Designing a nanobody against a bacterial SnoaL-like protein

The target was a bacterial SnoaL-like protein: MLTEHKAKEFAEHWIQAWNNHDIESIVSHYAGDVEYFSPFLTRLANNPHGTLRGKWALKEYLAKGLAAYPDLNFVLKNVLFGVRSIVIQYQSVNNLNASEVFEFDENGLVSRVQCHYDKW

The starting nanobody, numbered sequentially along its chain, was: EVQLVESGGGLVQPGGSLRLSCVGSGRILSNYHMGWYRQAPGQEPEFLARIYYNGKIFYADSVKGRFTISRDLAKSTVYLQMDYLKPEDTAVYYCNAINAESLETAWGQGTQVTVSS

Predicted starting complex, target first:
């Protein structure tokens, strides 16, 4: 069972990896077979289903996000925890309020992510 | 499409240094993010360092403090200074260029670095 302490620690490391613009550190949080869902895949990657599968496809997509936003600096707002899952709420690029639901596999790696934003 | 050519690879002993160069065609650097990656056989490319078009620099934790990225805009060249090299740094090293507006990416052909006694 995921503890509150471990959930906050994960979120802090995840935010720090993004703010260091370190794609290797970012993707180290994810399982090889991760499923990733984002509304921005439909608009930015011409992906009508809004989903990616696999750590390497995700790495390519996230690296392009870093390239699009050289001044990216996420601000952690809140961490919610659930059954083998957490929600990270943060201020994203373009003043977006973001929530990402992370589900973990048995090895503590993210196996599924559902991204949510307050505007387009 | 921008063309990139890496050079400066070779054989070096552990603890040694190398400087890699990546020369781009035309006047690419002011409109491009430039980066260095490496790839060992059977592995996906590993990000090492990036210099954004506006001059901001970031490193992967695995090389921070040992590798230094720099550029010379007049020569359309990006460099990777590699110090305190270890056998695990053995790989083909690639530079890439990402157009800051379109995000289209170009890769060089790679240059081999071998760290062995």
């Amino acid at each position: 069972m995921l503890t509150e302490h471990k959930a906050k620690e994960f979120a802090e490391h995840w935010i720090q990896a993004w703010n260091n613009h370190d794609i290797e550190s970012i993707v180290s949080h994810y399982a090889g077979d991760v499923e990733y869902f984002s509304p921005f895949l439909t608009r930015l990657a011409n992906n009508p289903h809004g989903t990616l599968r696999g750590k390497w496809a995700l790495k390519e997509y996230l690296a392009k996000g870093l390239a699009a936003y050289p001044d990216l600096n996420f601000v952690l707002k809140n961490v919610l925890f659930g059954v083998r899952s957490i929600v990270i709420q943060y201020q994203s690029v373009n003043n977006l309020n973001a929530s990402e639901v992370f589900e973990f596999d048995e090895n503590g790696l993210v196996s599924r992510v559902q991204c949510h934003y307050d505007k387009w | 499409e921008v063309q990139l050519v890496e050079s400066g690879g070779g054989l070096v002993q552990p603890g040694g240094s190398l400087r890699l160069s990546c020369v781009g065609s035309g006047r690419i650097l002011s409109n491009y993010h430039m980066g260095w990656y490496r790839q060992a056989p059977g592995q996906e490319p590993e990000f090492l360092a990036r210099i954004y078009y506006n001059g901001k620099i970031f490193y992967a934790d695995s090389v921070k403090g040992r590798f230094t990225i720099s550029r010379d805009l007049a020569k359309s060249t990006v460099y990777l200074q590699m110090d305190y090299l270890k056998p695990e740094d053995t790989a083909v090293y690639y530079c890439n260029a990402i157009n800051a507006e379109s995000l289209e990416t170009a890769w060089g052909q790679g240059t081999q670095v071998t760290v062995s006694s």

All structures and effects described here came from computation, and none was measured in an experiment.

The first mutant combined Y59N in the binder's CDR2 with L103I in CDR3 and was predicted to bind far worse than the starting design. Y59 had only grazed target D22, whereas L103 had rested against target A67 and A68. The mutant could not be placed reliably on the target, so its contacts were unknown. Isoleucine branches closer to the backbone than leucine and may have fitted the alanines poorly, but either edit could have been responsible.

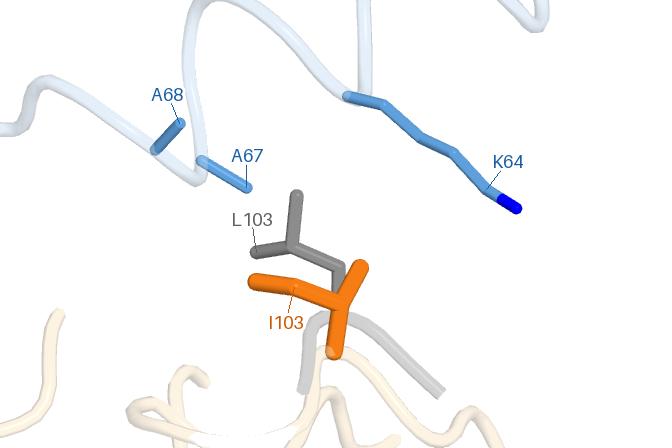
L103I overlaid on the earlier pose, with the old side chain in gray, the new one in orange and target K64, A67 and A68 in blue. In every panel, a dashed line is a polar contact in that particular model; some don't hold up in repeat predictions, and the text doesn't count them.

L103Y, made alone in the starting design, gave a large predicted loss. A bulky phenol replaced the leucine that had lain on target A67 and A68, and no dependable pose emerged. Alanines on a helix offer a shallow nonpolar surface, which leucine probably matched better than a rigid ring could.

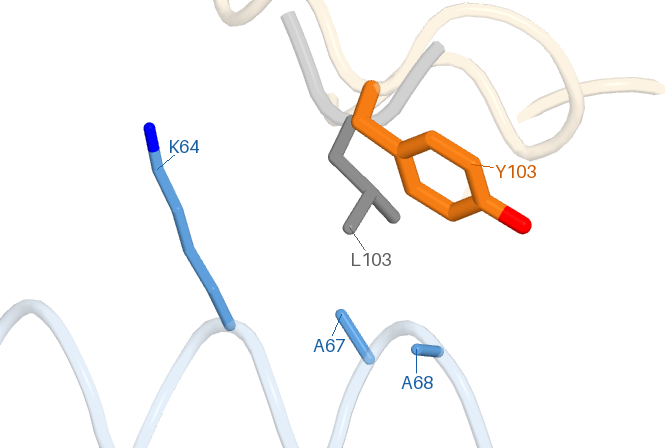
L103Y overlaid on the earlier pose beside target K64, A67 and A68.

Together, F58Y and L103M were predicted to weaken binding. Binder F58, in CDR2, had packed against target N20 and H21. The edits added a hydroxyl to that ring and put a more flexible chain at the position facing the target alanines. With the new arrangement uncertain, their effects could not be separated.

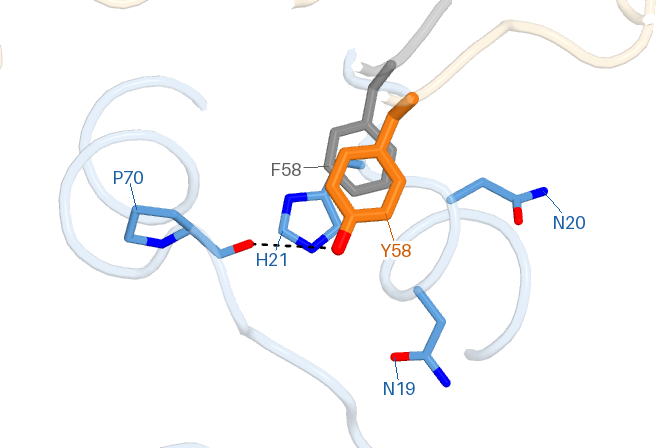
F58Y with target N19, N20, H21 and P70.

The mutant carrying Y59F and L103F was predicted to bind much worse. It lost a hydroxyl near target D22 and gained a ring where leucine had met target A67 and A68, and its pose was unresolved. The resemblance to L103Y suggested that aromatic bulk was unwelcome at 103, although Y59F may have contributed.

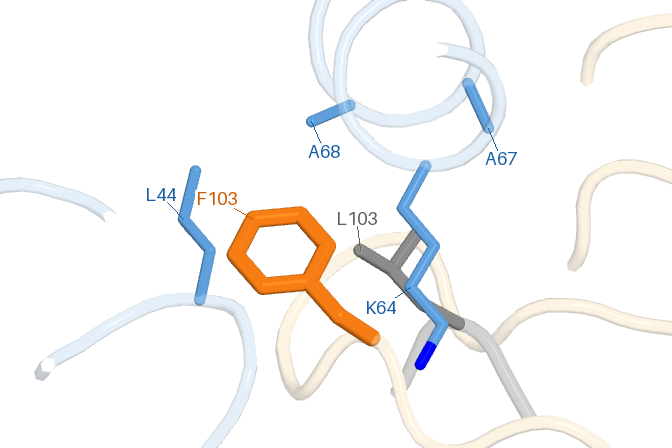
L103F with target L44, K64, A67 and A68.

H33V, in CDR1, was predicted to boost binding, and this mutant became the running best. Histidine had packed against target A67 and hydrogen-bonded to its backbone, and valine kept only the packing. Elsewhere, binder I98 gained contact with target A63, binder L103 left target A67 and reached L44 and K64, and binder Y52 stopped packing against target H21. The smaller side chain may have let CDR3 settle differently along the target helix, offsetting the lost hydrogen bond.

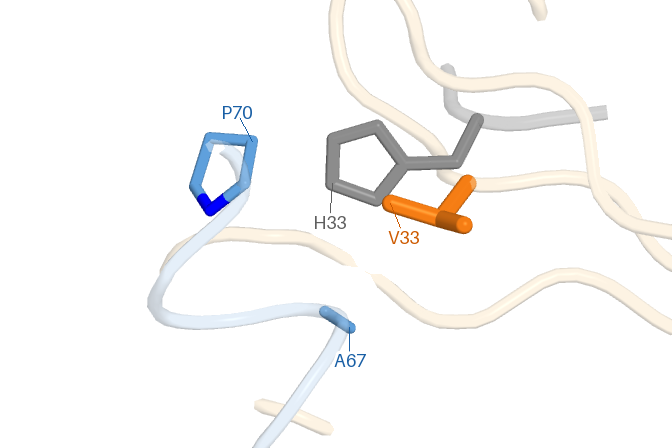
H33V with target A67 and P70.

Adding Y52D and F58Y to the new running best was predicted to destabilize the complex severely. Y52, in CDR2, had hydrogen-bonded to target H21 and the backbone of target L66 while lying against L66 and P70. Aspartate is short and charged and seemed unlikely to do the same work. No reliable pose confirmed this, however, and the ring facing target N20 and H21 had changed too.

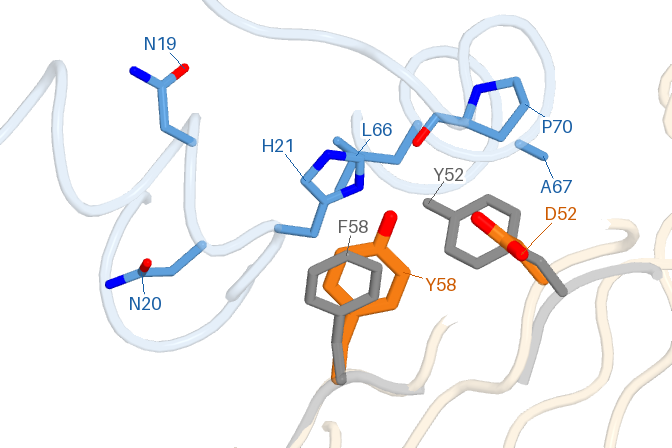
Y52D and F58Y overlaid on the earlier pose beside target N19, N20, H21, L66, A67 and P70.

V33L with Y53F produced a large predicted loss. Binder V33 had sat against target A67, while Y53 in CDR2 had only brushed target P70. The longer leucine might have crowded the helix, or the tyrosine hydroxyl might have mattered indirectly, but the modelled complex was too uncertain to tell.

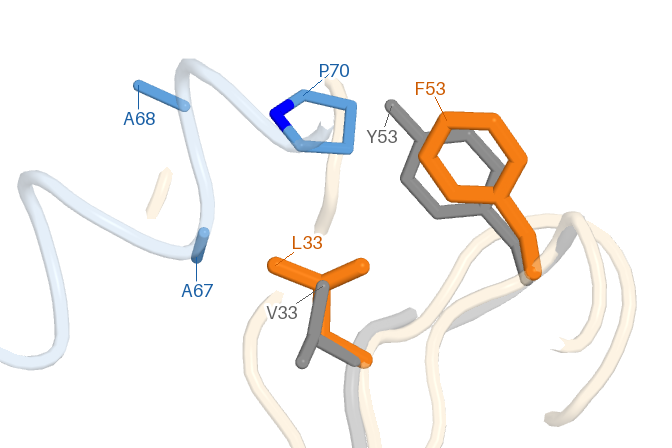
V33L and Y53F overlaid on the earlier pose beside target A67, A68 and P70.

K56N and L103M were predicted to diminish binding sharply. K56, in CDR2, had formed a salt bridge with target D71, and L103 in this running best had touched target L44, K64 and A68. The new contacts could not be established, but a neutral asparagine cannot preserve a charge pair, so both sites may have suffered.

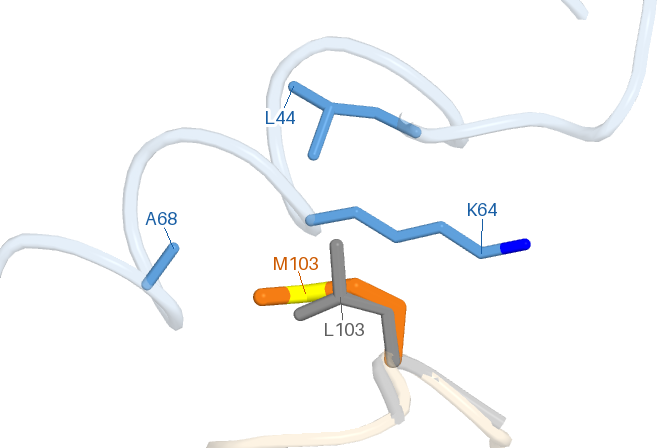
L103M, from the mutant that also carried K56N, with target L44, K64 and A68.

L103M on its own was also predicted to bind far worse, so that edit was sufficient for a large loss even with K56 retained. Again there was no trustworthy pose. Methionine is hydrophobic and close to leucine in size, which suggested that the patch formed by target L44, K64 and A68 favored leucine's particular branched shape.

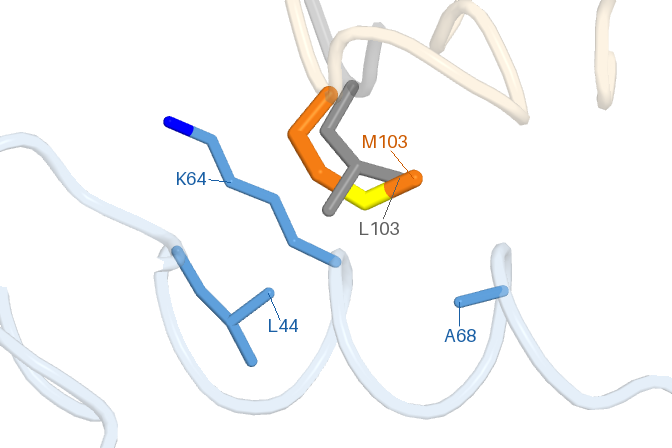
L103M with target L44, K64 and A68.

The paired CDR3 edits I98L and L103I were predicted to weaken binding greatly. I98 had lain against target A63 and A67, on the helix that L103 also touched. Both edits merely moved a branch point, yet the mutant found no convincing placement. Shape again appeared to matter, although neither edit was tested alone.

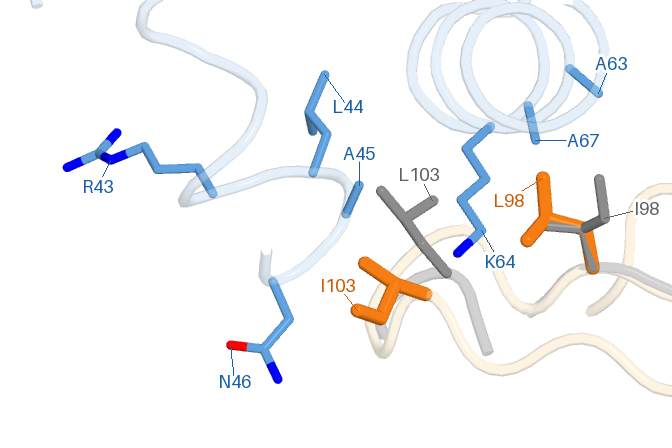
I98L and L103I overlaid on the earlier pose beside target R43, L44, A45, N46, A63, K64 and A67.

Y53N with K56R brought a predicted gain, and both edits joined H33V in the running best. N53 made no lasting contact where tyrosine had skimmed target P70. R56 kept the salt bridge to target D71 and added a hydrogen bond to the backbone of target P70, while binder L103 regained target A67. Arginine's broad guanidinium group can engage a carboxylate and a backbone carbonyl at once, which offered a plausible explanation, though Y53N may have shared in the gain.

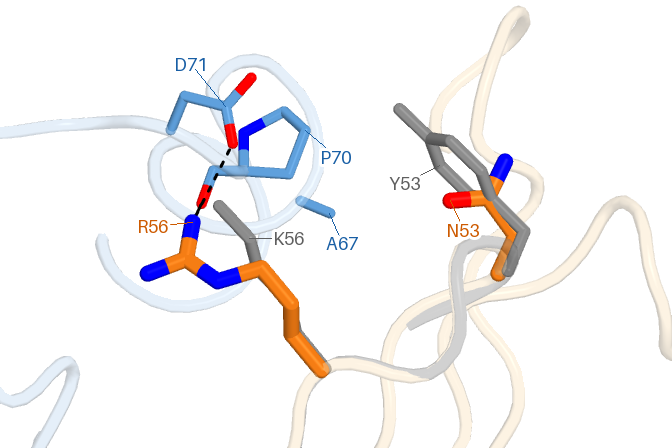
K56R and Y53N with target A67, P70 and D71.

E104K, in CDR3, left predicted binding essentially unchanged and was not kept. Neither glutamate nor lysine held a persistent contact with the target, consistent with a charge reversal that made little difference in this background.

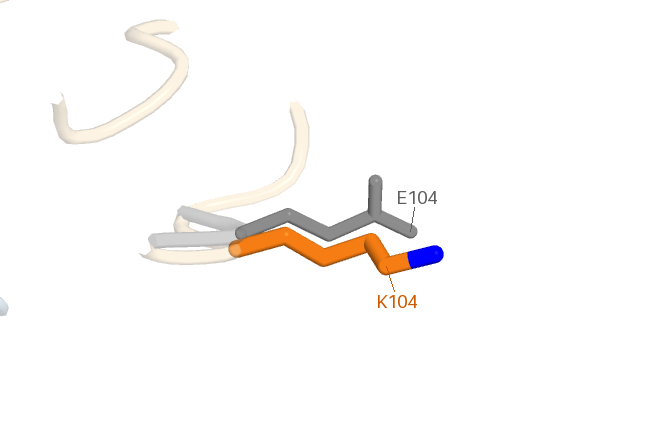
E104K, with no target residue near enough to be drawn.

Combining V33H with E104K was predicted to strengthen binding, and this mutant became the running best. The restored histidine packed against target A67 as valine had, without its original hydrogen bond, and K104 still had no steady partner. Binder R50 lost its packing against target L66, and binder Y52 lost its hydrogen bond to that residue's backbone. These contacts did not explain the gain. Because valine had earlier been favored and E104K alone had been neutral, the preference at 33 may have depended on the surrounding sequence.

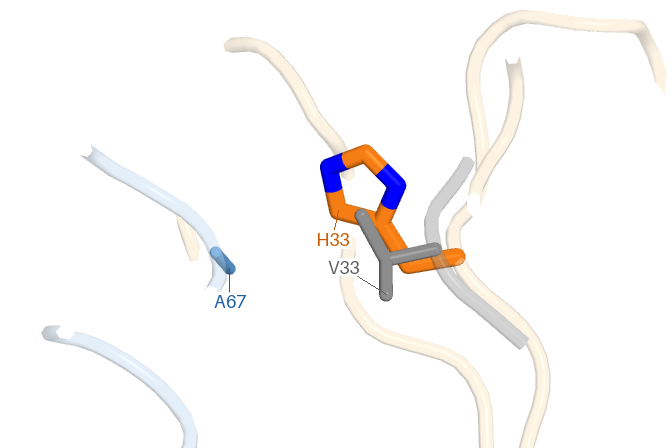
V33H with target A67.

F58Q was predicted to bind far worse than this running best. Phenylalanine had covered target N20 and H21, whereas the glutamine mutant could not be positioned with confidence. Although both target residues are polar, their flat amide and imidazole groups can pack against a ring, and a flexible polar chain was probably a poor substitute.

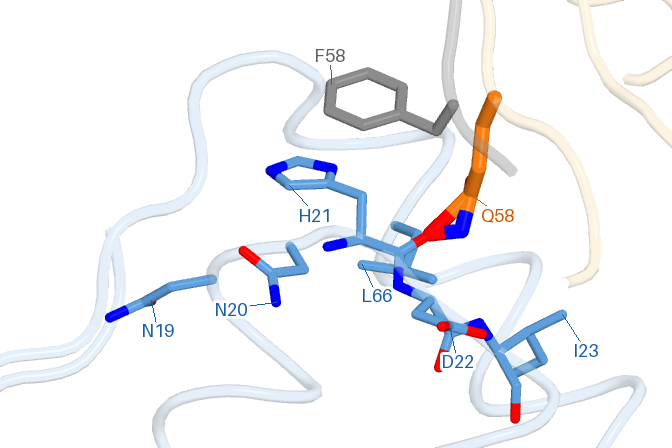
F58Q with target N19, N20, H21, D22, I23 and L66.

Y52V and L103N together gave a large predicted loss. Y52 had hydrogen-bonded to target H21 and packed against H21 and P70, and L103 had covered target A67 and A68. Valine lacks tyrosine's reach and hydroxyl, and asparagine is a polar partner for methyl groups. Either mismatch could have accounted for the result, and no clear pose distinguished them.

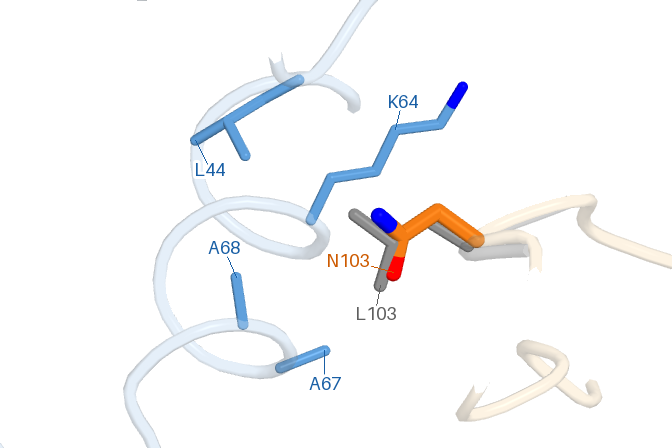
L103N overlaid on the earlier pose beside target L44, K64, A67 and A68.

The pair Y52F and F58L was predicted to destabilize the complex greatly. Both original rings had contacted target H21. The first edit removed the hydroxyl available for hydrogen bonding to it, and the second removed an aromatic face. The resulting geometry was uncertain, and the cost of losing the hydroxyl was not isolated.

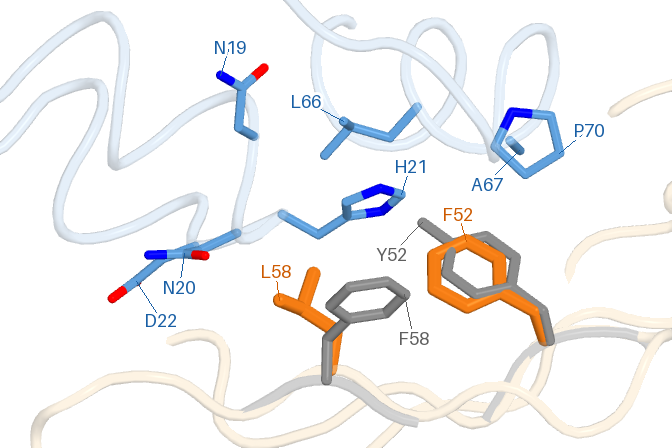
Y52F and F58L overlaid on the earlier pose beside target N19, N20, H21, D22, L66, A67 and P70.

F58L alone was predicted to diminish binding steeply as well. Even with Y52 intact, replacing the ring that had lain on target N20 and H21 left no credible pose. Since nonpolar leucine and polar glutamine both fared badly, the site appeared to depend on phenylalanine's size and flatness as well as its hydrophobicity.

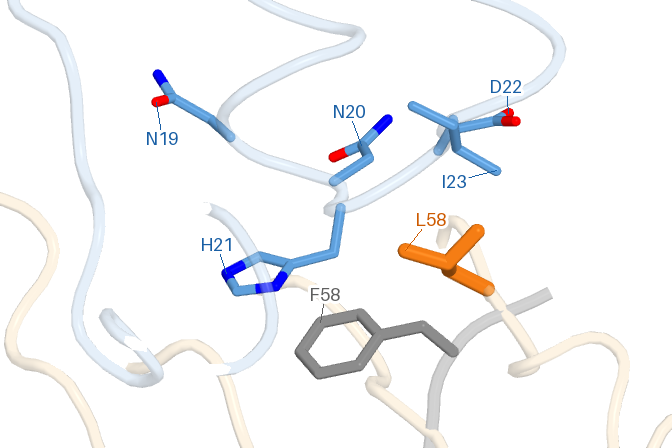
F58L with target N19, N20, H21, D22 and I23.

The mutant with R50L and L103Y was predicted to bind much worse. R50, in CDR2, had made only glancing contact with target I23 and A63, while L103 had rested on target A67 and A68. The new contacts were undetermined. L103Y had already caused a large predicted loss in the starting design, so little could be inferred about R50L.

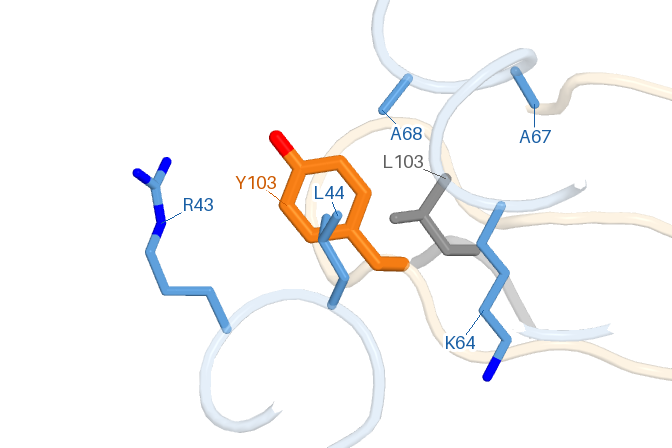
L103Y with target R43, L44, K64, A67 and A68.

F58N with Y59K led to a large predicted loss. A small amide replaced the ring against target N20 and H21, and a positive charge replaced the tyrosine at the edge of target D22. Lysine could in principle pair with that aspartate, but no reliable pose supported this. The result agreed with the other replacements of F58 without excluding a cost from Y59K.

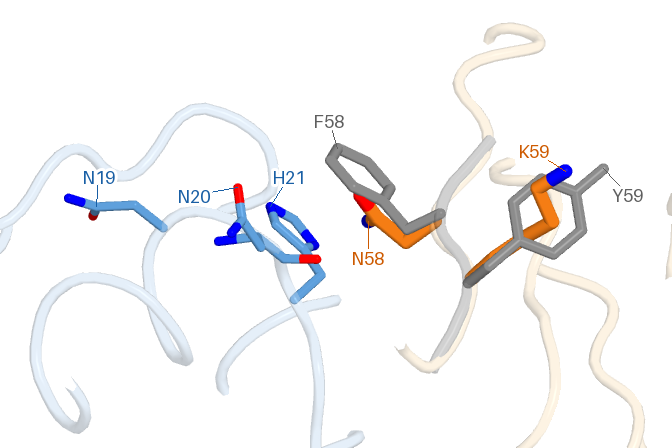
F58N and Y59K overlaid on the earlier pose beside target N19, N20 and H21.

The best design overall carried Y53N, K56R and E104K, with position 33 returned to histidine, and it was predicted to bind far better than the start, with a confidently modelled interface. Its sequence was: EVQLVESGGGLVQPGGSLRLSCVGSGRILSNYHMGWYRQAPGQEPEFLARIYNNGRIFYADSVKGRFTISRDLAKSTVYLQMDYLKPEDTAVYYCNAINAESLKTAWGQGTQVTVSS

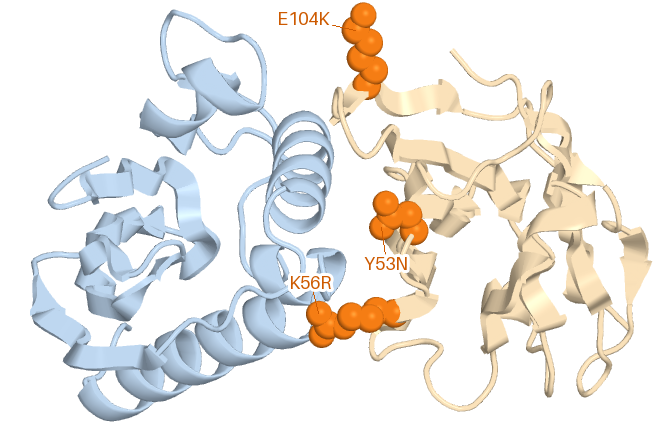
The final complex, with the target in pale blue, the binder in pale orange and the side chains that differ from the start as orange spheres.

In CDR2, the predictions favored aromatic side chains around target H21: phenylalanine at 58 against N20 and H21, and tyrosine at 52 to hydrogen-bond to H21 and pack against P70. They also favored arginine at 56, introduced together with asparagine at 53, to reach target D71 and the backbone of P70. Along the target helix bearing A63, A67 and A68, they favored branched aliphatic side chains from CDR3, isoleucine at 98 and especially leucine at 103. Either histidine or valine at binder position 33 could cover target A67, depending on the background.

The binder's framework also carried part of the modelled interface, though it was never edited. Its Y37, E44, P45 and W107 surrounded target W56, and its E46 and F47 met the patch formed by target I23 and E24. Backbone hydrogen bonds linked binder P45, F47 and D61 to target K59, E24 and D22, respectively.

The predictions argued most directly against replacing binder F58 or L103, where even conservative edits were unfavorable. Changes to Y52 and I98, and removal of the charge at 56, also accompanied predicted losses, but only in combination with other edits. Overall, the predictions favored a binder that preserved the shapes of its central packing residues and extended its polar contacts at the edge of the site.